Biochemist: The target is a DUF1330 domain-containing protein.

Target sequence: MPAYVIVEAEVQDEAIGLAYWKLAEPSIRQYGGHYLVATKPEVQEGDWPGRAIVLEFPNLDQARTWYDSPEYRAAREIRKTGVKVRLIFAEGMTAA

Starting minibinder sequence: SPELKKAIKELIIKIMTGIADKKEKKLNRLLKEARESGDKKKVKKVKKAMRALIWFMYDFMVAILRMQ

Predicted starting complex, target first:
């Protein structure tokens, strides 16, 4: 079952945002993920100050492996000081 | 062929990330210089350019995904 990583990413320090992207992007591809959405969202209700990002992974275990990978952990350390993130996993076609 | 399309996408990604890396390095130098000179107007201009680069690279990755 595909898994989705749904992210709101608000860049608060632009140099940190660039440094984060440089590490985050290759880590996603390395662990079998890819972007479905990465855009300035058209907000209909509520607050969404950052970019809307949706990643797709082959399954939830792969998304978890990526999130905890050394490569993405390095990106997570960088973004702590300059990118405010809300990040969730959501499994597609979940056996409910 | 799927193999050729994958190879073309990988080449385009390599070229574009190389261009983005060079631009990031230039913007980081300009930001450092503007901060050291106390030029607040230049700091703001460089930060705006950095934000624009971030947006461009995200849009680029989505466009590559949609490339047949």
């Amino acid at each position: 079952m595909p898994a989705y990583v749904i992210v709101e990413a608000e860049v608060q320090d632009e140099a940190i945002g660039l440094a984060y992207w440089k590490l985050a992007e290759p880590s996603i591809r390395q662990y079998g993920g890819h972007y479905l959405v990465a855009t300035k969202p058209e907000v209909q209700e509520g607050d969404w100050p950052g970019r809307a990002i949706v990643l797709e992974f082959p399954n939830l275990d792969q998304a978890r492996t990526w999130y905890d990978s050394p490569e993405y952990r390095a990106a997570r350390e960088i973004r702590k000081t300059g990118v405010k993130v809300r990040l969730i996993f959501a499994e597609g076609m979940t056996a409910a | 062929s799927p193999e050729l399309k994958k190879a073309i996408k990988e080449l385009i990604i390599k070229i574009m990330t190389g261009i983005a890396d060079k631009k990031e390095k230039k913007l980081n130098r300009l930001l450092k210089e503007a901060r050291e000179s106390g030029d607040k107007k230049k700091v703001k201009k460089v930060k705006k350019a950095m934000r624009a680069l971030i947006w461009f690279m995200y849009d680029f990755m989505v466009a590559i995904l949609r490339m047949q």

All structures and binding outcomes discussed here are computed predictions, not measurements.

For the first candidate, is it true that M61S leaves binding unaffected?

Structural biologist: Yes, predicted binding is essentially unaffected. Binder Met61, in the second helix, lies against target Glu25 and Tyr35. Serine keeps only the Tyr35 contact, suggesting that methionine's extra reach adds little. The starting design remains the parent, the best so far.

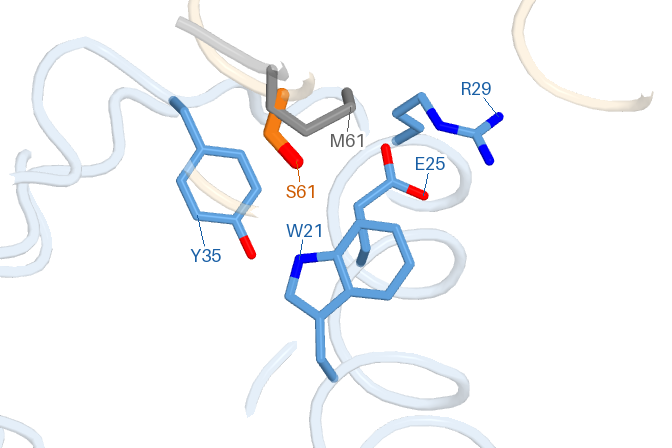
M61S near target Trp21, Glu25, Arg29 and Tyr35, with the old side chain gray, the new one orange and target residues blue. These views use one predicted model apiece and draw its polar contacts as dashes; the text goes by what most predictions agree on, which may be fewer bonds.

Biochemist: How would you characterise the outcome of R51Y?

Structural biologist: Predicted binding is about the same, so the parent stays. Binder Arg51 forms a salt bridge with target Glu14 and a hydrogen bond to the target's Val11 backbone. Tyrosine instead rests against both residues, which may compensate. Elsewhere, binder Asp59 loses its salt bridge to the target's own Arg51, and binder Val62 leaves target Ala38.

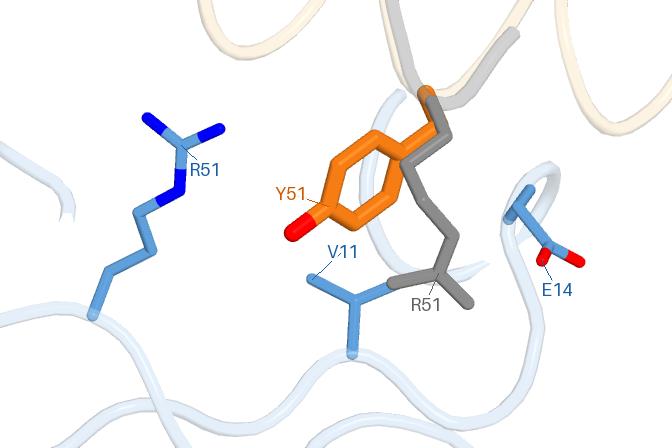
Binder R51Y with target Val11, Glu14 and Arg51.

Biochemist: Is binding impaired by K47N?

Structural biologist: Yes, it is predicted to be impaired, and the parent is kept. Binder Lys47 lies against target Glu14, where a positive charge plausibly helps. The model cannot place the asparagine candidate reliably, so its contacts offer no explanation.

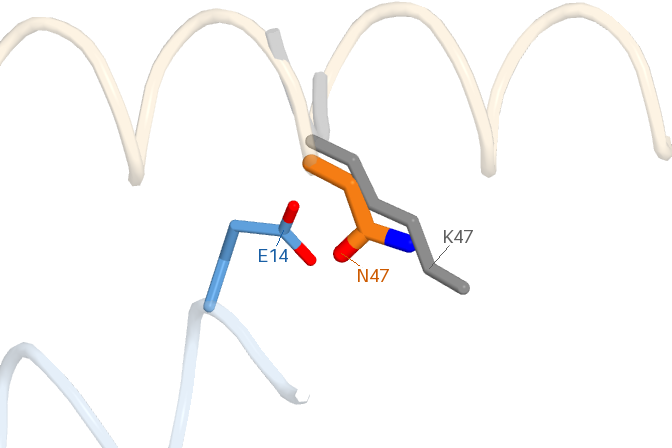
K47N beside target Glu14.

Biochemist: Does M61S with L65G leave the target bound more firmly than the parent does?

Structural biologist: Yes, far more firmly in the prediction, and this becomes the parent. Binder Ser61 touches target Tyr35 and now hydrogen-bonds to target Trp21. Binder Leu65 sits against target His34, whereas glycine only grazes His34 and Tyr35. The binder's Asp59 salt bridge is lost. Since M61S alone changes little, L65G seems to matter, by itself or with the serine. Removing bulk may let the helix settle better against the target's strand.

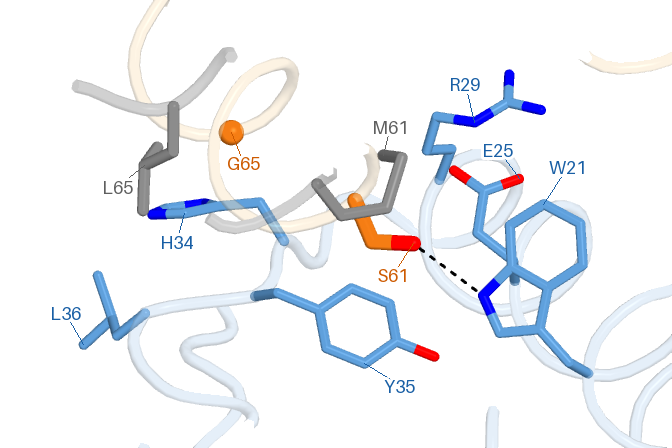
M61S and L65G among target Trp21, Glu25, Arg29, His34, Tyr35 and Leu36.

Biochemist: Would R51H leave binding unaffected?

Structural biologist: No, binding is expected to drop, so arginine stays. Histidine touches and hydrogen-bonds to target Glu14, but gives up the salt bridge and the bond to target Val11. Arginine and the tolerated tyrosine both reach Val11, so spanning the two residues may be what counts.

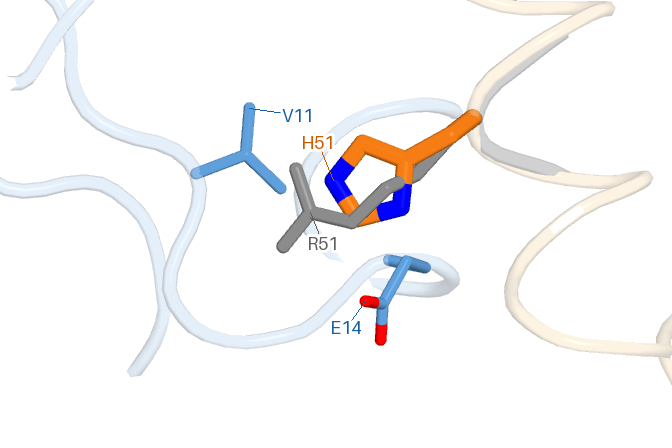
R51H with target Val11 and Glu14.

Biochemist: What is the outcome of M50E, W55D and Y58H together?

Structural biologist: Impaired binding, by prediction, and none is kept. At binder position 50, glutamate retains methionine's contacts with target Glu14, Ala15 and Leu18, but brings like charge near Glu14. Binder Asp55 trades tryptophan's packing for a salt bridge to target Arg51. Binder His58 loses tyrosine's contacts with target Tyr35 and Ile53. Repulsion and lost packing are both plausible costs, but this candidate cannot separate them.

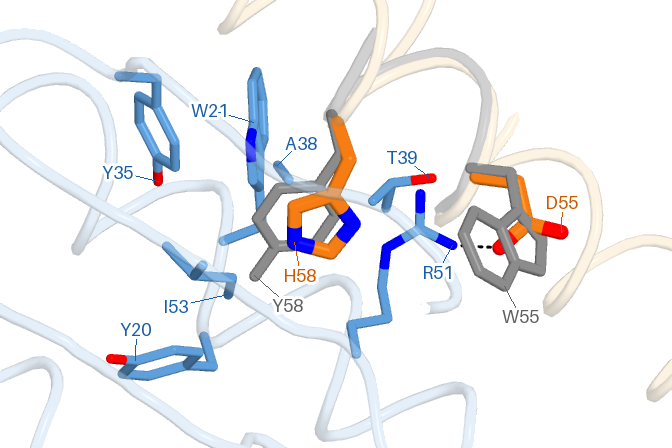
Y58H and W55D with target residues including Trp21, Tyr35, Ala38, Arg51 and Ile53.

Biochemist: Does I13D impair binding?

Structural biologist: Yes, severely in the model, so isoleucine stays. Binder Ile13, in the first helix, leans on target Arg29. Aspartate forms a salt bridge there, but also sits near negatively charged target Glu25. Repulsion and lost nonpolar contact probably outweigh both that bridge and a new hydrogen bond from binder Arg66 to the target's Leu36 backbone.

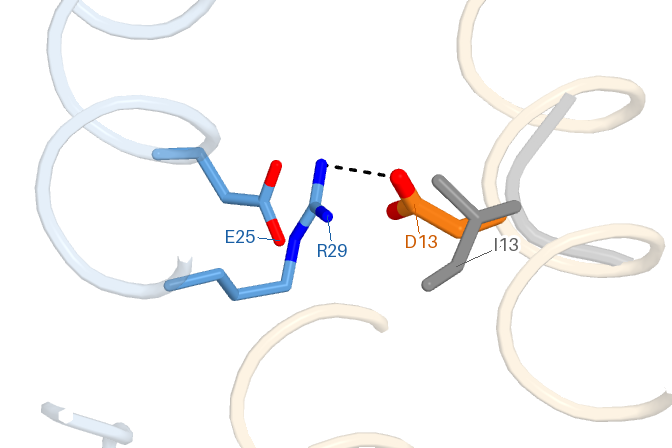
I13D with target Glu25 and Arg29.

Biochemist: I'm curious whether the candidate with E24D, I64A and G65M holds the target more firmly than the parent.

Structural biologist: No, far less firmly as computed, and the parent stands. Binder Asp24 keeps glutamate's contact with target Leu18 and salt bridge to target Lys22, but no longer packs against that lysine. Binder Ala64 loses isoleucine's faint touch on target Arg29, while binder Met65 puts bulk back against target His34. That fits a preference for a small residue at 65, though any of the three could contribute.

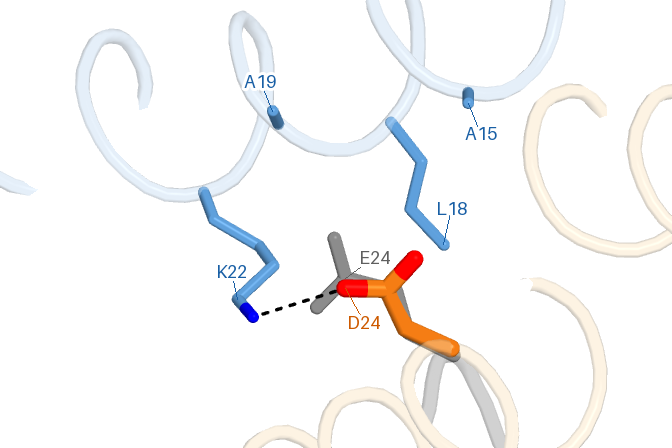
E24D near target Ala15, Leu18, Ala19 and Lys22.

Biochemist: Is it true that D21W with R51N leaves binding as it is?

Structural biologist: No, predicted binding falls, and neither is carried forward. Binder Trp21 lies against target Lys22 without aspartate's salt bridge, and binder Glu24 stops packing against that lysine. Binder Asn51 hydrogen-bonds to target Arg51 instead of engaging target Val11 and Glu14. Two charge pairs vanish at once, so either replacement may be responsible.

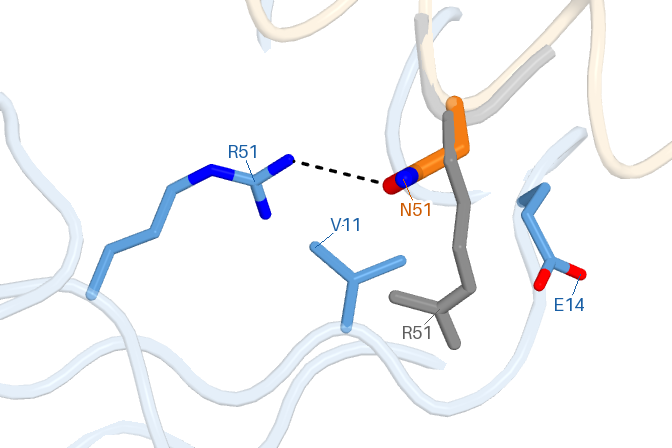
Binder R51N with target Val11, Glu14 and Arg51.

Biochemist: Characterise the outcome of K47N on the present parent.

Structural biologist: Modelled binding is impaired again, so lysine stays. This time asparagine is seen touching target Glu14, as lysine does, but binder Met50 loses contact with target Leu18. Touching Glu14 is apparently not enough, and lysine's charge or length may matter.

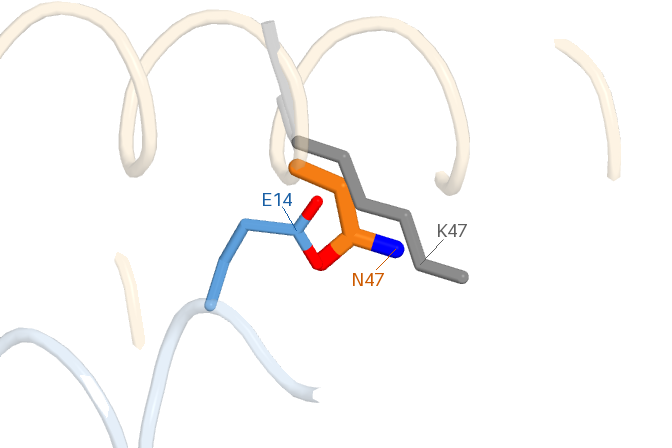
K47N and the neighbouring target Glu14.

Biochemist: Is binding impaired by I54E, V62F and Q68H?

Structural biologist: Yes, the predicted loss is large, and the parent remains. There, binder Ile54 meets target Glu14, Gly17 and Leu18, binder Val62 covers target Leu36, Val37 and Ala38, and the binder's terminal Gln68 hydrogen-bonds to target His34. The candidate has no dependable bound arrangement, so buried charge at 54 or crowding at 62 is only conjecture.

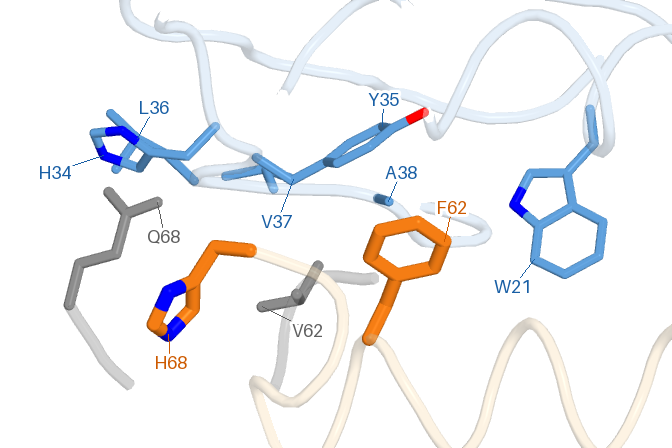
V62F and Q68H with target Trp21 and His34 through Ala38.

Biochemist: Is the target held more firmly with I54E and W55Y?

Structural biologist: No, much less firmly by prediction, so both are dropped. The parent's Ile54 rests on the target helix, and its Trp55 on target Thr39, Lys40 and Arg51. Again the candidate's placement is too uncertain to read. Both candidates containing I54E fare very poorly, suggesting that an acid suits this largely nonpolar spot beside target Glu14 badly, though neither isolates it.

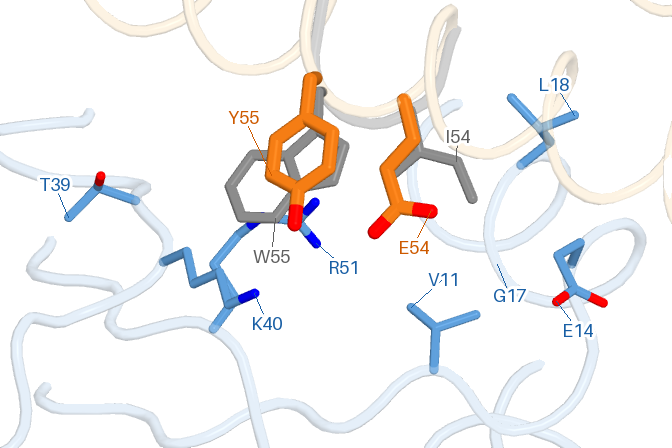
I54E and W55Y, laid onto the parent's pose, with target Val11, Glu14, Gly17, Leu18, Thr39, Lys40 and Arg51.

Biochemist: Would W55D alone leave binding unaffected?

Structural biologist: No, binding is predicted to rise, making this the parent. Aspartate gives up tryptophan's packing against target Thr39, Lys40 and Arg51 for a salt bridge with that arginine. This basic patch seems to prefer complementary charge to bulk. The earlier loss with M50E, W55D and Y58H therefore probably comes from one or both of the other replacements.

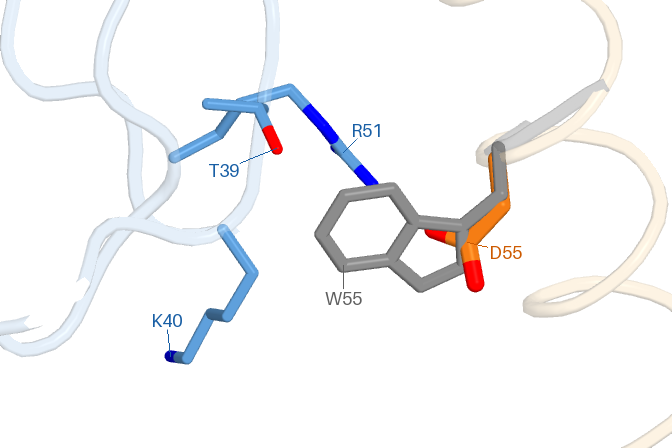
W55D with target Thr39, Lys40 and Arg51.

Biochemist: How does binding fare with E3A, A20F and I54L?

Structural biologist: It improves in the model, and all three pass into the parent. Binder position 3 has no consistent target contact either way. Binder Phe20 reaches target Trp21, which alanine does not. Binder Leu54 keeps target Gly17 and Leu18, exchanging Val11 and Glu14 for Trp21. Binder Met57 gains contact with target Leu18 and hydrogen-bonds through its backbone to Trp21, while binder Gln68 gains a hydrogen bond to target His34. Enclosing the tryptophan may explain the gain, but no single replacement can take credit.

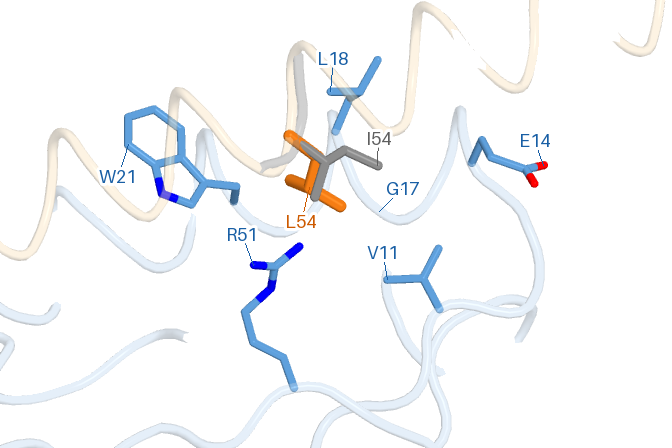
I54L among target Val11, Glu14, Gly17, Leu18, Trp21 and Arg51.

Biochemist: Is binding impaired by F60W?

Structural biologist: No, predicted binding is preserved, and the parent stays. Either ring at binder position 60 rests against target Trp21. Binder Leu54 gains contact with target Val11, while binder Met57 loses its hydrogen bond and binder Gln68 lets go of target His34. The larger ring seems to offer no net benefit.

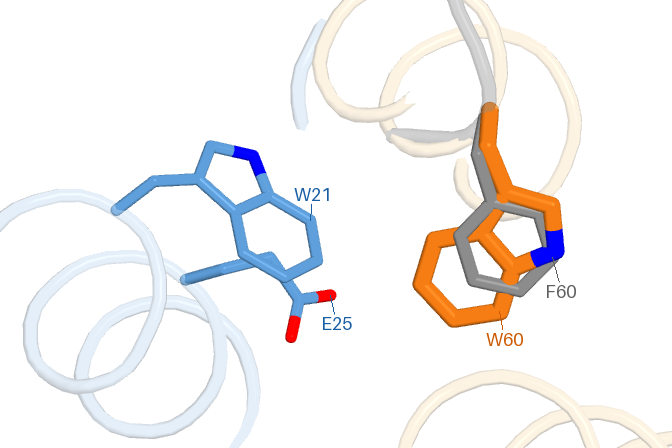
F60W with target Trp21 and Glu25.

Biochemist: Do E24D, L54Y and Y58F give a firmer hold than the parent's?

Structural biologist: No, a far weaker one is predicted, and none is kept. Binder Asp24 loses target Lys22 and only brushes target Leu18. Binder Tyr54 touches target Val11 instead of Trp21. Binder Phe58 keeps all of tyrosine's packing partners but lacks its hydroxyl. The hydrogen bonds from binder Arg51 and Met57 also disappear, although binder Phe20 gains contacts. A shortened acid and an oversized ring at 54 are plausible causes, but their shares are unknown.

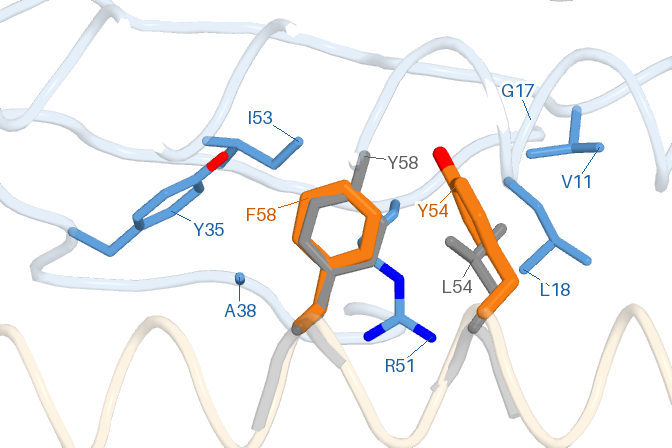
Y58F and L54Y with target Val11, Gly17, Leu18, Tyr35, Ala38, Arg51 and Ile53.

Biochemist: Is it true that I13D with K47E leaves binding unaffected?

Structural biologist: No, computed binding drops sharply, so the parent is retained. Binder Asp13 scarcely reaches target Arg29, where isoleucine packs. Binder Glu47 still touches target Glu14, now setting acid against acid. Binder Phe20 gains contacts, while binder Met57 loses target Leu18 and its hydrogen bond. I13D is already very costly alone on an earlier parent, so the added cost of K47E is uncertain.

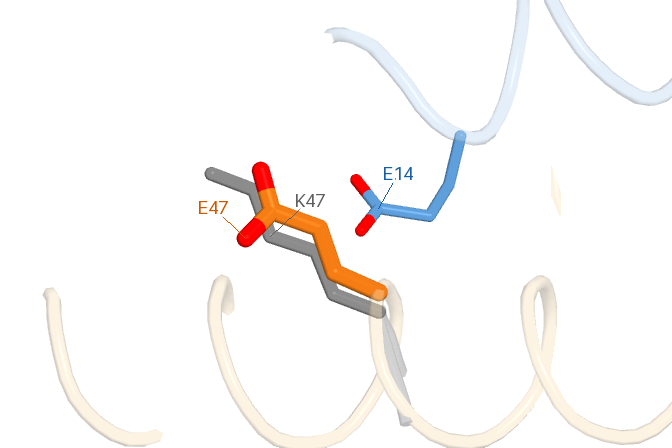
K47E beside target Glu14.

Biochemist: Which candidate is best overall?

Structural biologist: The one carrying E3A, A20F, I54L, W55D, M61S and L65G. It is predicted to bind far better than the start, with a confidently modelled interface.

Final sequence: SPALKKAIKELIIKIMTGIFDKKEKKLNRLLKEARESGDKKKVKKVKKAMRALLDFMYDFSVAIGRMQ

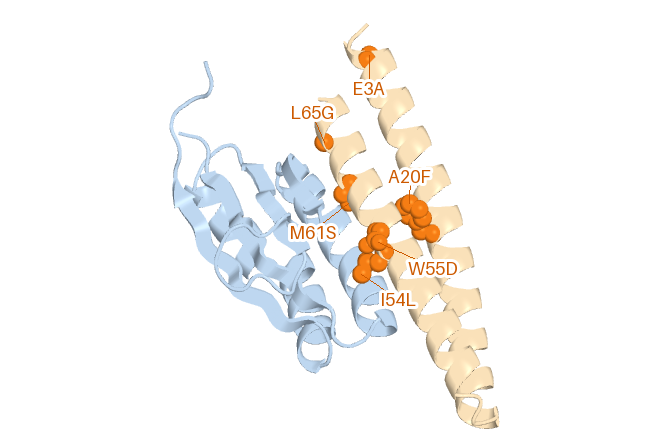
The whole final complex, with the target pale blue, the binder pale orange and side chains that differ from the start as orange spheres.

Biochemist: What does this target want from a binder?

Structural biologist: The predictions favor a nonpolar core around target Leu18 and Trp21, supplied by binder Phe20, Met50, Leu53, Leu54, Met57 and Phe60. Binder Tyr58 and Val62 extend that packing onto the target's strands, and binder Ile13 rests against target Arg29. Near target His34 and Tyr35, they favor the small binder pair Ser61 and Gly65.

Around the core, they favor complementary charges: binder Asp21 and Glu24 facing target Lys22, binder Asp55 facing target Lys40 and Arg51, and binder Lys47 and Arg51 facing target Glu14. Tyrosine at binder position 51 is tolerated in the starting design, as is tryptophan at 60 in the final one.

On the binder, single replacements argue against aspartate at 13, asparagine at 47 and histidine at 51. Combined replacements argue more tentatively against acids at 47, 50 or 54, a shorter acid at 24, a large ring at 54, replacing Tyr58, and bulk at 65.